The target was a tetratricopeptide repeat protein from Litoribacter, possibly a single domain of the full protein.

Target sequence: MAFEGEYRKIKAKSEFIRSANEAWSKDFEILQTWRKKGQESEKSQDYLAAIEFYKICIQHGKGSDFLTLANYVHDINRIIILYTKTRQISPLTQLLESLLLDYPKSLHVAEWQIRLKTISKDHPTQM

The binder was an antibody Fv, made of a heavy and a light variable domain. Residues are numbered sequentially along each chain, without an antibody numbering scheme.

Starting design: VH: QVQLVQSGSELKKPGASVKVSCKASGYNFTNRAMNWVRQAPGQGLEWMGWINTFTGDPTYAQGFTGRFVFSLDTSVSTAYLQISSLKAEDTAVYYCARNRQPPPPSVIKPSAMDVWGQGTTVTVSS VL: DIQMTQSPSTLSASVGDRVTITCRASQSVTNKLAWYQQKPGKAPKLLIYKRDFRDSGVPSRFSGSGSGTEFTLTISSLQPDDFATYYCQQSYEIPLTFGQGTKLEIK

The predicted pose of the binder on its target:
Amino acid sequence: MAFEGEYRKIKAKSEFIRSANEAWSKDFEILQTWRKKGQESEKSQDYLAAIEFYKICIQHGKGSDFLTLANYVHDINRIIILYTKTRQISPLTQLLESLLLDYPKSLHVAEWQIRLKTISKDHPTQM
Amino acid sequence: QVQLVQSGSELKKPGASVKVSCKASGYNFTNRAMNWVRQAPGQGLEWMGWINTFTGDPTYAQGFTGRFVFSLDTSVSTAYLQISSLKAEDTAVYYCARNRQPPPPSVIKPSAMDVWGQGTTVTVSS
Amino acid sequence: DIQMTQSPSTLSASVGDRVTITCRASQSVTNKLAWYQQKPGKAPKLLIYKRDFRDSGVPSRFSGSGSGTEFTLTISSLQPDDFATYYCQQSYEIPLTFGQGTKLEIK
């Protein structure tokens, strides 16, 4: 009786952990599929297509119950670089502002704030 | 198909008790916290609290810490709301609603409610 | 506690109209804002979570937007099935709190 109750608790915890890991892995595989398309587009210098694929990665990561910022910050960094390279200042500003709004406690906040200050200094009329 | 099926409507007198059930199917019951939400006639939605379906630990919103008890029977994937010492002001529709975010074993994260029971009307009149 | 205030309380519109409903939080909730649709006698149905993500099966005419304290639900072309009451809910902290509702009526 007591031993069977303890066994059921251990089994339930193990099944919960396995189910959560499977859900995370499924969501991450979807993200990696889009990331690969972004990377392929970037290698062929189709920067506009690369940006769109990396946006899909970010939107998927933000919508997931299982993924965290650490899982898709790479894709954010690629978009920042590509917006800078293609001189898309308004989308870059909007991205950085949304990141500060959505992730106010992130370790990346200081970096994003510095990038916004740099943009305002270099492009004072495009805010 | 994920589904929450609640027990039928109840007509009660002041001072009585009621126990509303919410049977889950189509998912692992202990993977998602269960919210309870009240809607008085003609009124909006009011969060009563939730129960961690893995640990059985309830959390009650202020105003629901006395006469309201959340409980579980995980062997039949069912959550319960018990209201004791019923008052006329308890007249409402009571919903169970599944937390969208799966809990870690010890901590529930706040979330939207992605699946709702059909509601149980509790009417308290003399 | 985070208070959620919706406007307008009632909105009259015609099929085909673009409709917006506003929800204001008393403090920032980041992107942790949900929208529900409720028809008379029925349970609420999740439309939008995390400010701008549609729940599975929700038509693309529903969209969410906003900033930490001010959020909108937009229906781009109103359909007959869309006449209902709409609620916002913050999912940033407990107690979870709902707006008071916006009733969308046929003009």

The site on the target spanned three stretches: a helical face bearing Ala12, Lys13 and Phe16, a helix end and loop from Gln59 to Phe66, and another helix end and loop from Leu101 to Lys105. The heavy chain met the first, the light chain met the third, and they shared the middle one. Every structure and outcome here was computed, and none was confirmed by experiment.

## Trial 1: light R51K

Light Arg51, in CDR-L2, formed a salt bridge with target Asp102 and lay near the like charge of target Lys62. With R51K, the binder's predicted hold on the target loosened greatly, and the substitution was dropped.

The variant could not be placed reliably on the target, so its contacts were unknown. Lysine keeps the charge, but arginine's longer reach and broad guanidinium group may have been needed to pair with Asp102.

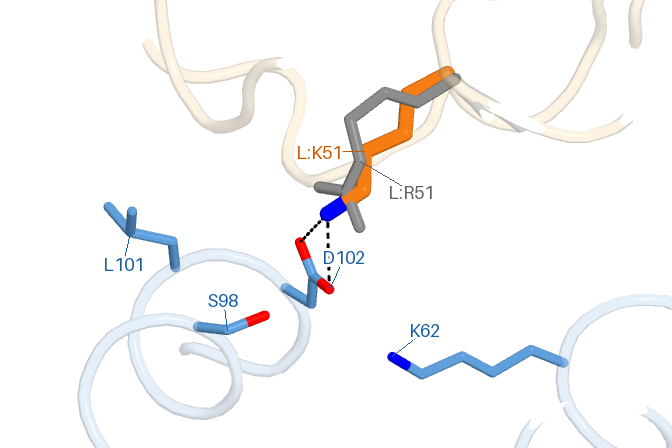
Light R51K near target Lys62, Ser98, Leu101 and Asp102, with the old side chain in gray, the new one in orange and the target's residues in blue. The close-ups each come from a single predicted structure, whose polar contacts are dashed; the text follows the consensus of the predictions, so the two can differ.

## Trial 2: light K50G

Light Lys50, also in CDR-L2, hydrogen-bonded to the backbone of target Lys62 and Ser64. Once the binder acquired K50G, the complex was predicted to be far less stable, so lysine stayed.

No dependable binding geometry emerged. Helix ends expose backbone carbonyls that suit a lysine's amino group, and glycine has no side chain to offer them. It may also have slackened the binder's loop.

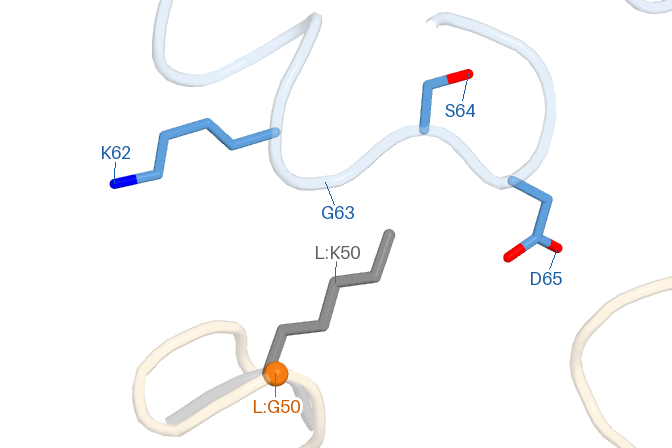
Light K50G beside target Lys62, Gly63, Ser64 and Asp65.

## Trial 3: heavy P104G

Heavy Pro104, within a run of prolines in CDR-H3, only grazed target Phe16. The P104G variant was predicted to engage the target about as strongly as the best design so far, still the starting one, and was not kept.

Glycine's contact with Phe16 was just as faint. The proline ring apparently contributed little here.

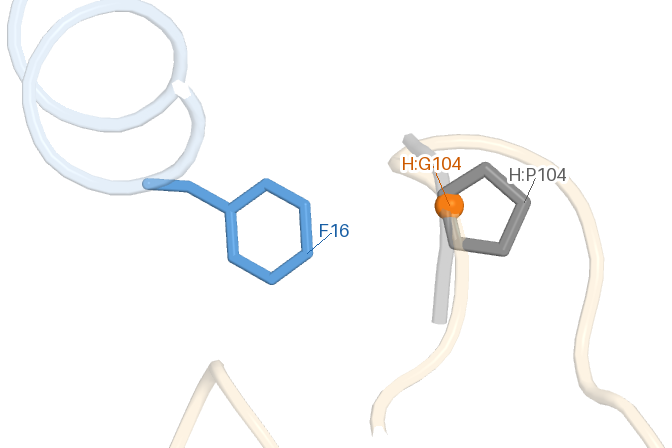
Heavy P104G and target Phe16.

## Trial 4: light T30Y

Light Thr30, in CDR-L1, rested against target Asp102 and Pro104. T30Y rendered the binder much less potent in predicted binding, and it was discarded.

The modelled complex was too uncertain to read contacts from. One plausible explanation was that a large aromatic ring did not fit where the compact threonine had sat.

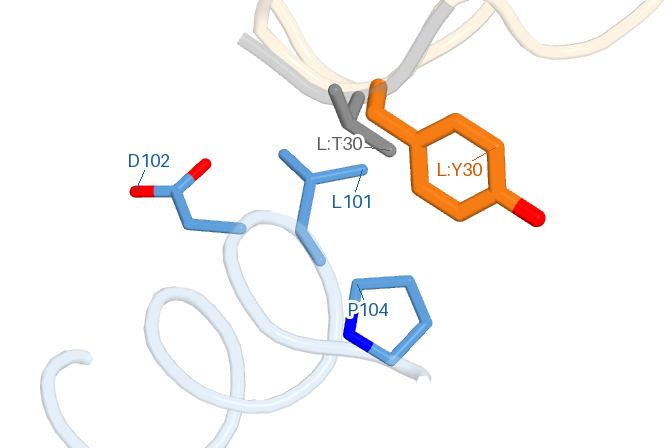
Light T30Y near target Leu101, Asp102 and Pro104.

## Trial 5: heavy N31H

Heavy Asn31, in CDR-H1, lay against target Phe16. With N31H, the computed hold on the target tightened greatly, and this variant became the best design so far.

Histidine lay against the same residue, so the gain did not come from a new partner. Its flat, aromatic imidazole probably matched the phenyl ring better than asparagine's small amide had.

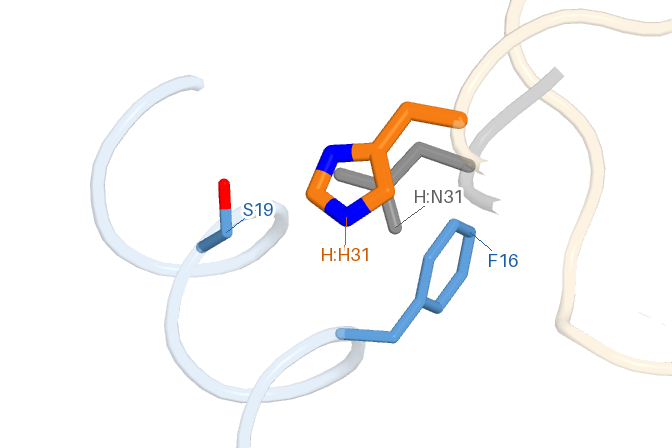
Heavy N31H beside target Phe16 and Ser19.

## Trial 6: heavy P104S

In the design now carrying heavy His31, heavy Pro104 still made only marginal contact with target Phe16. Adding P104S gave a complex predicted to be more stable, and it was carried forward with His31.

Serine hardly reached Phe16 either, but nearby heavy Gln101 gained a hydrogen bond to the backbone of target Asp65. The benefit therefore seemed indirect, perhaps a resettling of CDR-H3. Simply removing proline might not have sufficed, since glycine had made no real difference, although it was tested before His31 was present.

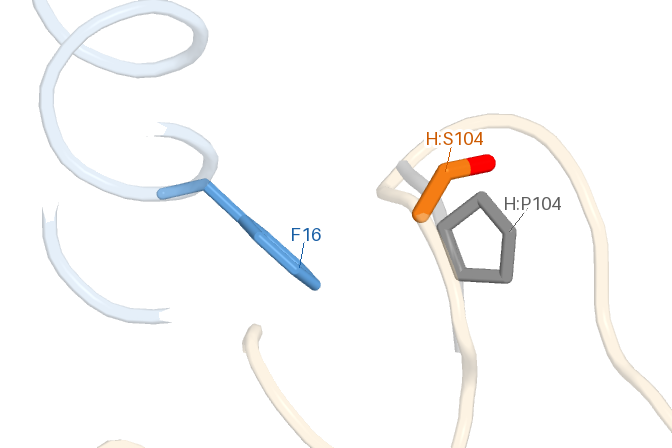
Heavy P104S and target Phe16.

## Trial 7: light T30R

Light Thr30 still sat against target Asp102 and Pro104. The T30R variant was predicted to engage the target far less strongly than the best design so far, and was set aside.

Arginine kept the contact with Pro104 but lost the one with Asp102, and its charge came close to target Lys105. Repulsion probably added to the cost of a long side chain. An acidic neighbor on the target had not guaranteed a salt bridge.

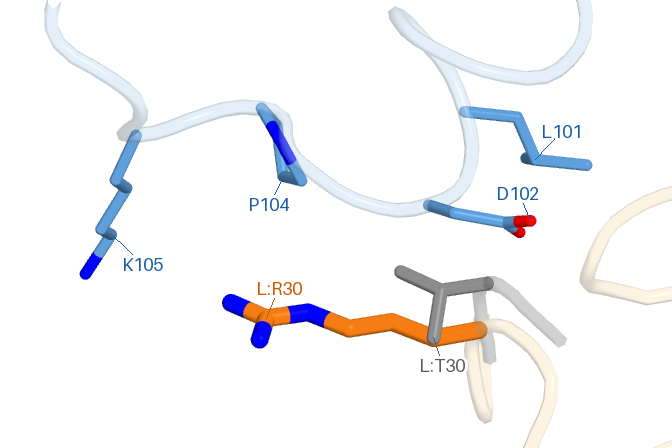
Light T30R among target Leu101, Asp102, Pro104 and Lys105.

## Trial 8: heavy R100P

Heavy Arg100, in CDR-H3, lay along target Asp65 and formed a salt bridge with it. R100P left the binder far weaker in predicted binding, so arginine was retained.

Proline scarcely touched Asp65, and heavy Gln101 lost its hydrogen bond to that residue's backbone. The substitution both removed a charge and constrained the loop, and either effect could have contributed.

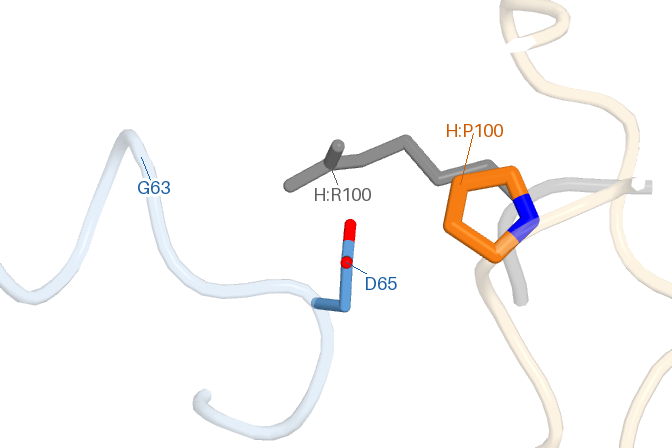
Heavy R100P near target Gly63 and Asp65.

## Trial 9: light Y49Q

Light Tyr49, a framework residue just before CDR-L2, covered target Gly63 and hydrogen-bonded to its backbone. With Y49Q, the modelled grip on the target slackened sharply, and tyrosine stayed.

Glutamine only brushed Gly63 and made no such bond. A glycine leaves the backbone exposed, and tyrosine likely suited this by supplying both a flat ring and a far-reaching hydroxyl.

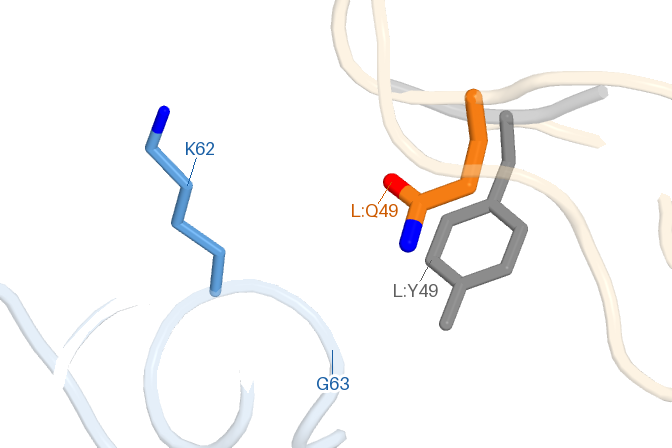
Light Y49Q beside target Lys62 and Gly63.

## Trial 10: heavy H31N

Heavy His31 leaned on target Phe16, and H31N restored the original asparagine while keeping heavy Ser104. The resulting complex was predicted to be much less stable, so histidine remained.

Asparagine still touched Phe16, but heavy Arg100 no longer nestled against target Asp65. Histidine had now been favored with either proline or serine at heavy position 104. Besides matching the ring, it may have helped seat the rest of the heavy chain.

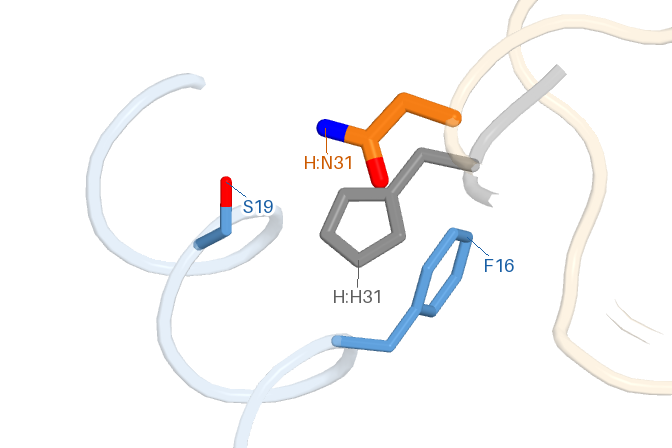
Heavy H31N beside target Phe16 and Ser19.

## Trial 11: heavy F54W

Heavy Phe54, in CDR-H2, lay across target Ala12, Lys13 and Phe16. The F54W variant engaged the target less strongly in the prediction than the best design so far, and was not adopted.

Tryptophan touched the same residues, yet the hydrogen bond from heavy Gln101 to the backbone of target Asp65 disappeared. The larger ring may have shifted the heavy chain enough to disturb that separate contact.

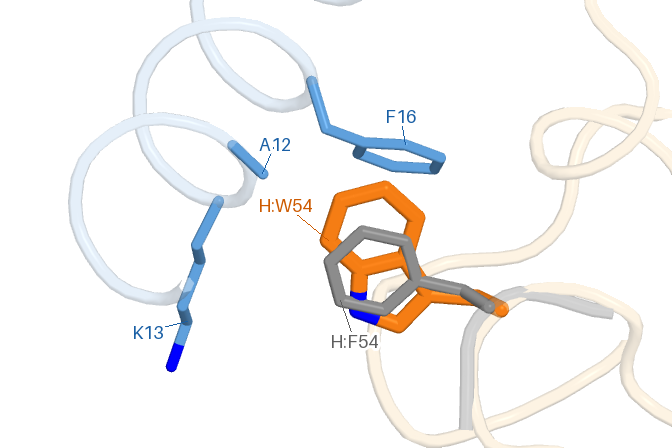
Heavy F54W against target Ala12, Lys13 and Phe16.

## Trial 12: light T30I

T30I replaced light Thr30, which contacted target Asp102 and Pro104, with another beta-branched residue. It rendered the binder less potent in computed binding, though less severely than tyrosine or arginine had, and it was dropped.

Isoleucine kept both contacts, so these alone did not explain the decline. It is somewhat larger and lacks a hydroxyl, which may have made it a poorer neighbor for the charged Asp102.

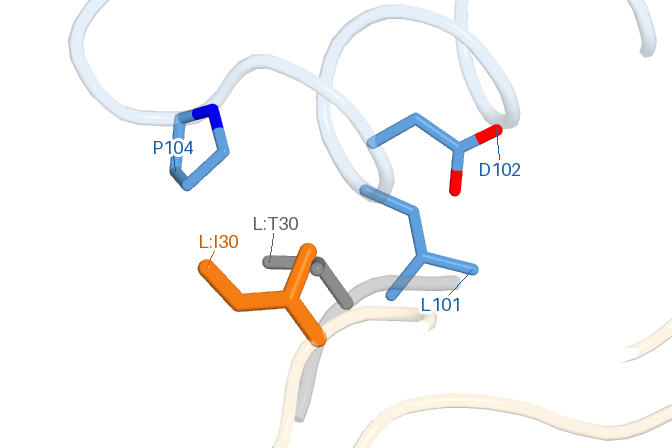
Light T30I near target Leu101, Asp102 and Pro104.

## Trial 13: light S28M

Light Ser28, in CDR-L1, made only glancing contact with target Leu101. With S28M, the predicted hold on the target was essentially unchanged, and serine was kept.

Methionine also just skimmed Leu101. This position probably lay too far toward the rim for a longer hydrophobic side chain to bury useful surface.

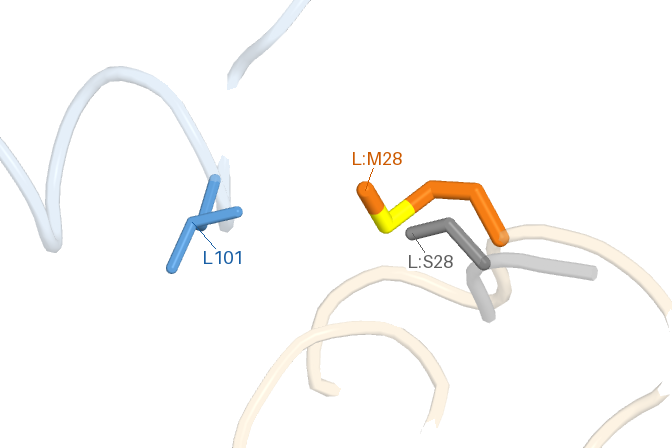
Light S28M and target Leu101.

## Trial 14: light T30D

T30D placed an acid where light Thr30 met target Asp102 and Pro104. With this substitution, the complex was expected to be far less stable, and threonine again stayed.

The variant had no trustworthy placement on the target. Aspartate is close to threonine in size, so repulsion from Asp102 was a likelier cause than crowding. Together, the substitutions here suggested a need for something small, polar and uncharged.

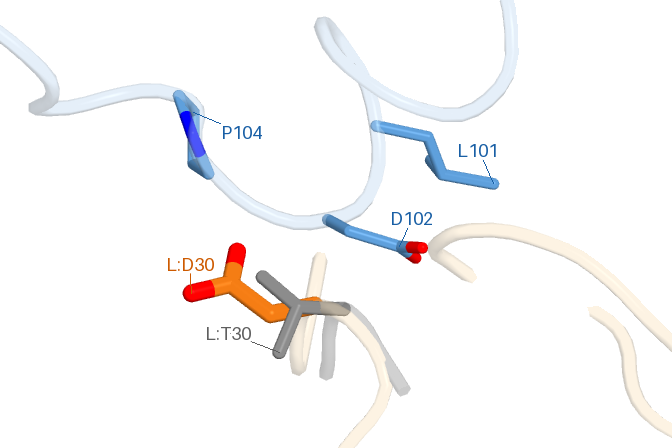
Light T30D near target Leu101, Asp102 and Pro104.

## The resulting design

The best design overall came from trial 6 and carried heavy N31H and P104S, with the light chain unchanged. It was predicted to bind far better than the starting design, and its interface was modelled with confidence.

Final design: VH: QVQLVQSGSELKKPGASVKVSCKASGYNFTHRAMNWVRQAPGQGLEWMGWINTFTGDPTYAQGFTGRFVFSLDTSVSTAYLQISSLKAEDTAVYYCARNRQPPSPSVIKPSAMDVWGQGTTVTVSS VL: DIQMTQSPSTLSASVGDRVTITCRASQSVTNKLAWYQQKPGKAPKLLIYKRDFRDSGVPSRFSGSGSGTEFTLTISSLQPDDFATYYCQQSYEIPLTFGQGTKLEIK

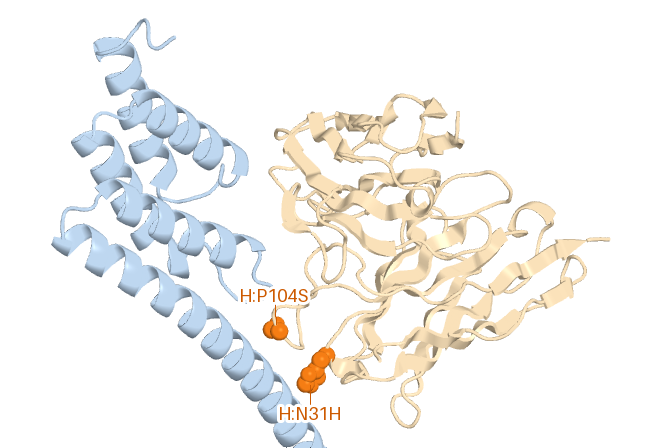
The whole final complex, with the target in pale blue, the binder in pale orange and the side chains that differ from the start as orange spheres.

## What this target wants from a binder

On the helical face around target Phe16, the predictions favored rings of moderate size: histidine at heavy 31 and phenylalanine at heavy 54. Heavy Pro105 also lay on this face but was not varied.

At the middle stretch, they favored side chains that pair with charge or exposed backbone. Heavy Arg100 bridged to target Asp65, light Lys50 bonded to the backbone of target Lys62 and Ser64, and light Tyr49 covered and bonded to target Gly63. Serine at heavy 104 seemed to help indirectly, by letting heavy Gln101 reach the Asp65 backbone. Light Phe53 added packing here, though it went untested.

Around target Asp102 and Pro104, they favored arginine at light 51, where even lysine fell far short, and a small, neutral, polar threonine at light 30. The neighboring light Asn31 also touched Asp102 and was never changed.

The predictions argued against bulk or either charge at light 30, a larger ring at heavy 54, and giving up the salt bridges or the hydrogen bonds to the target's backbone. Lengthening the peripheral side chain at light 28 brought no predicted gain.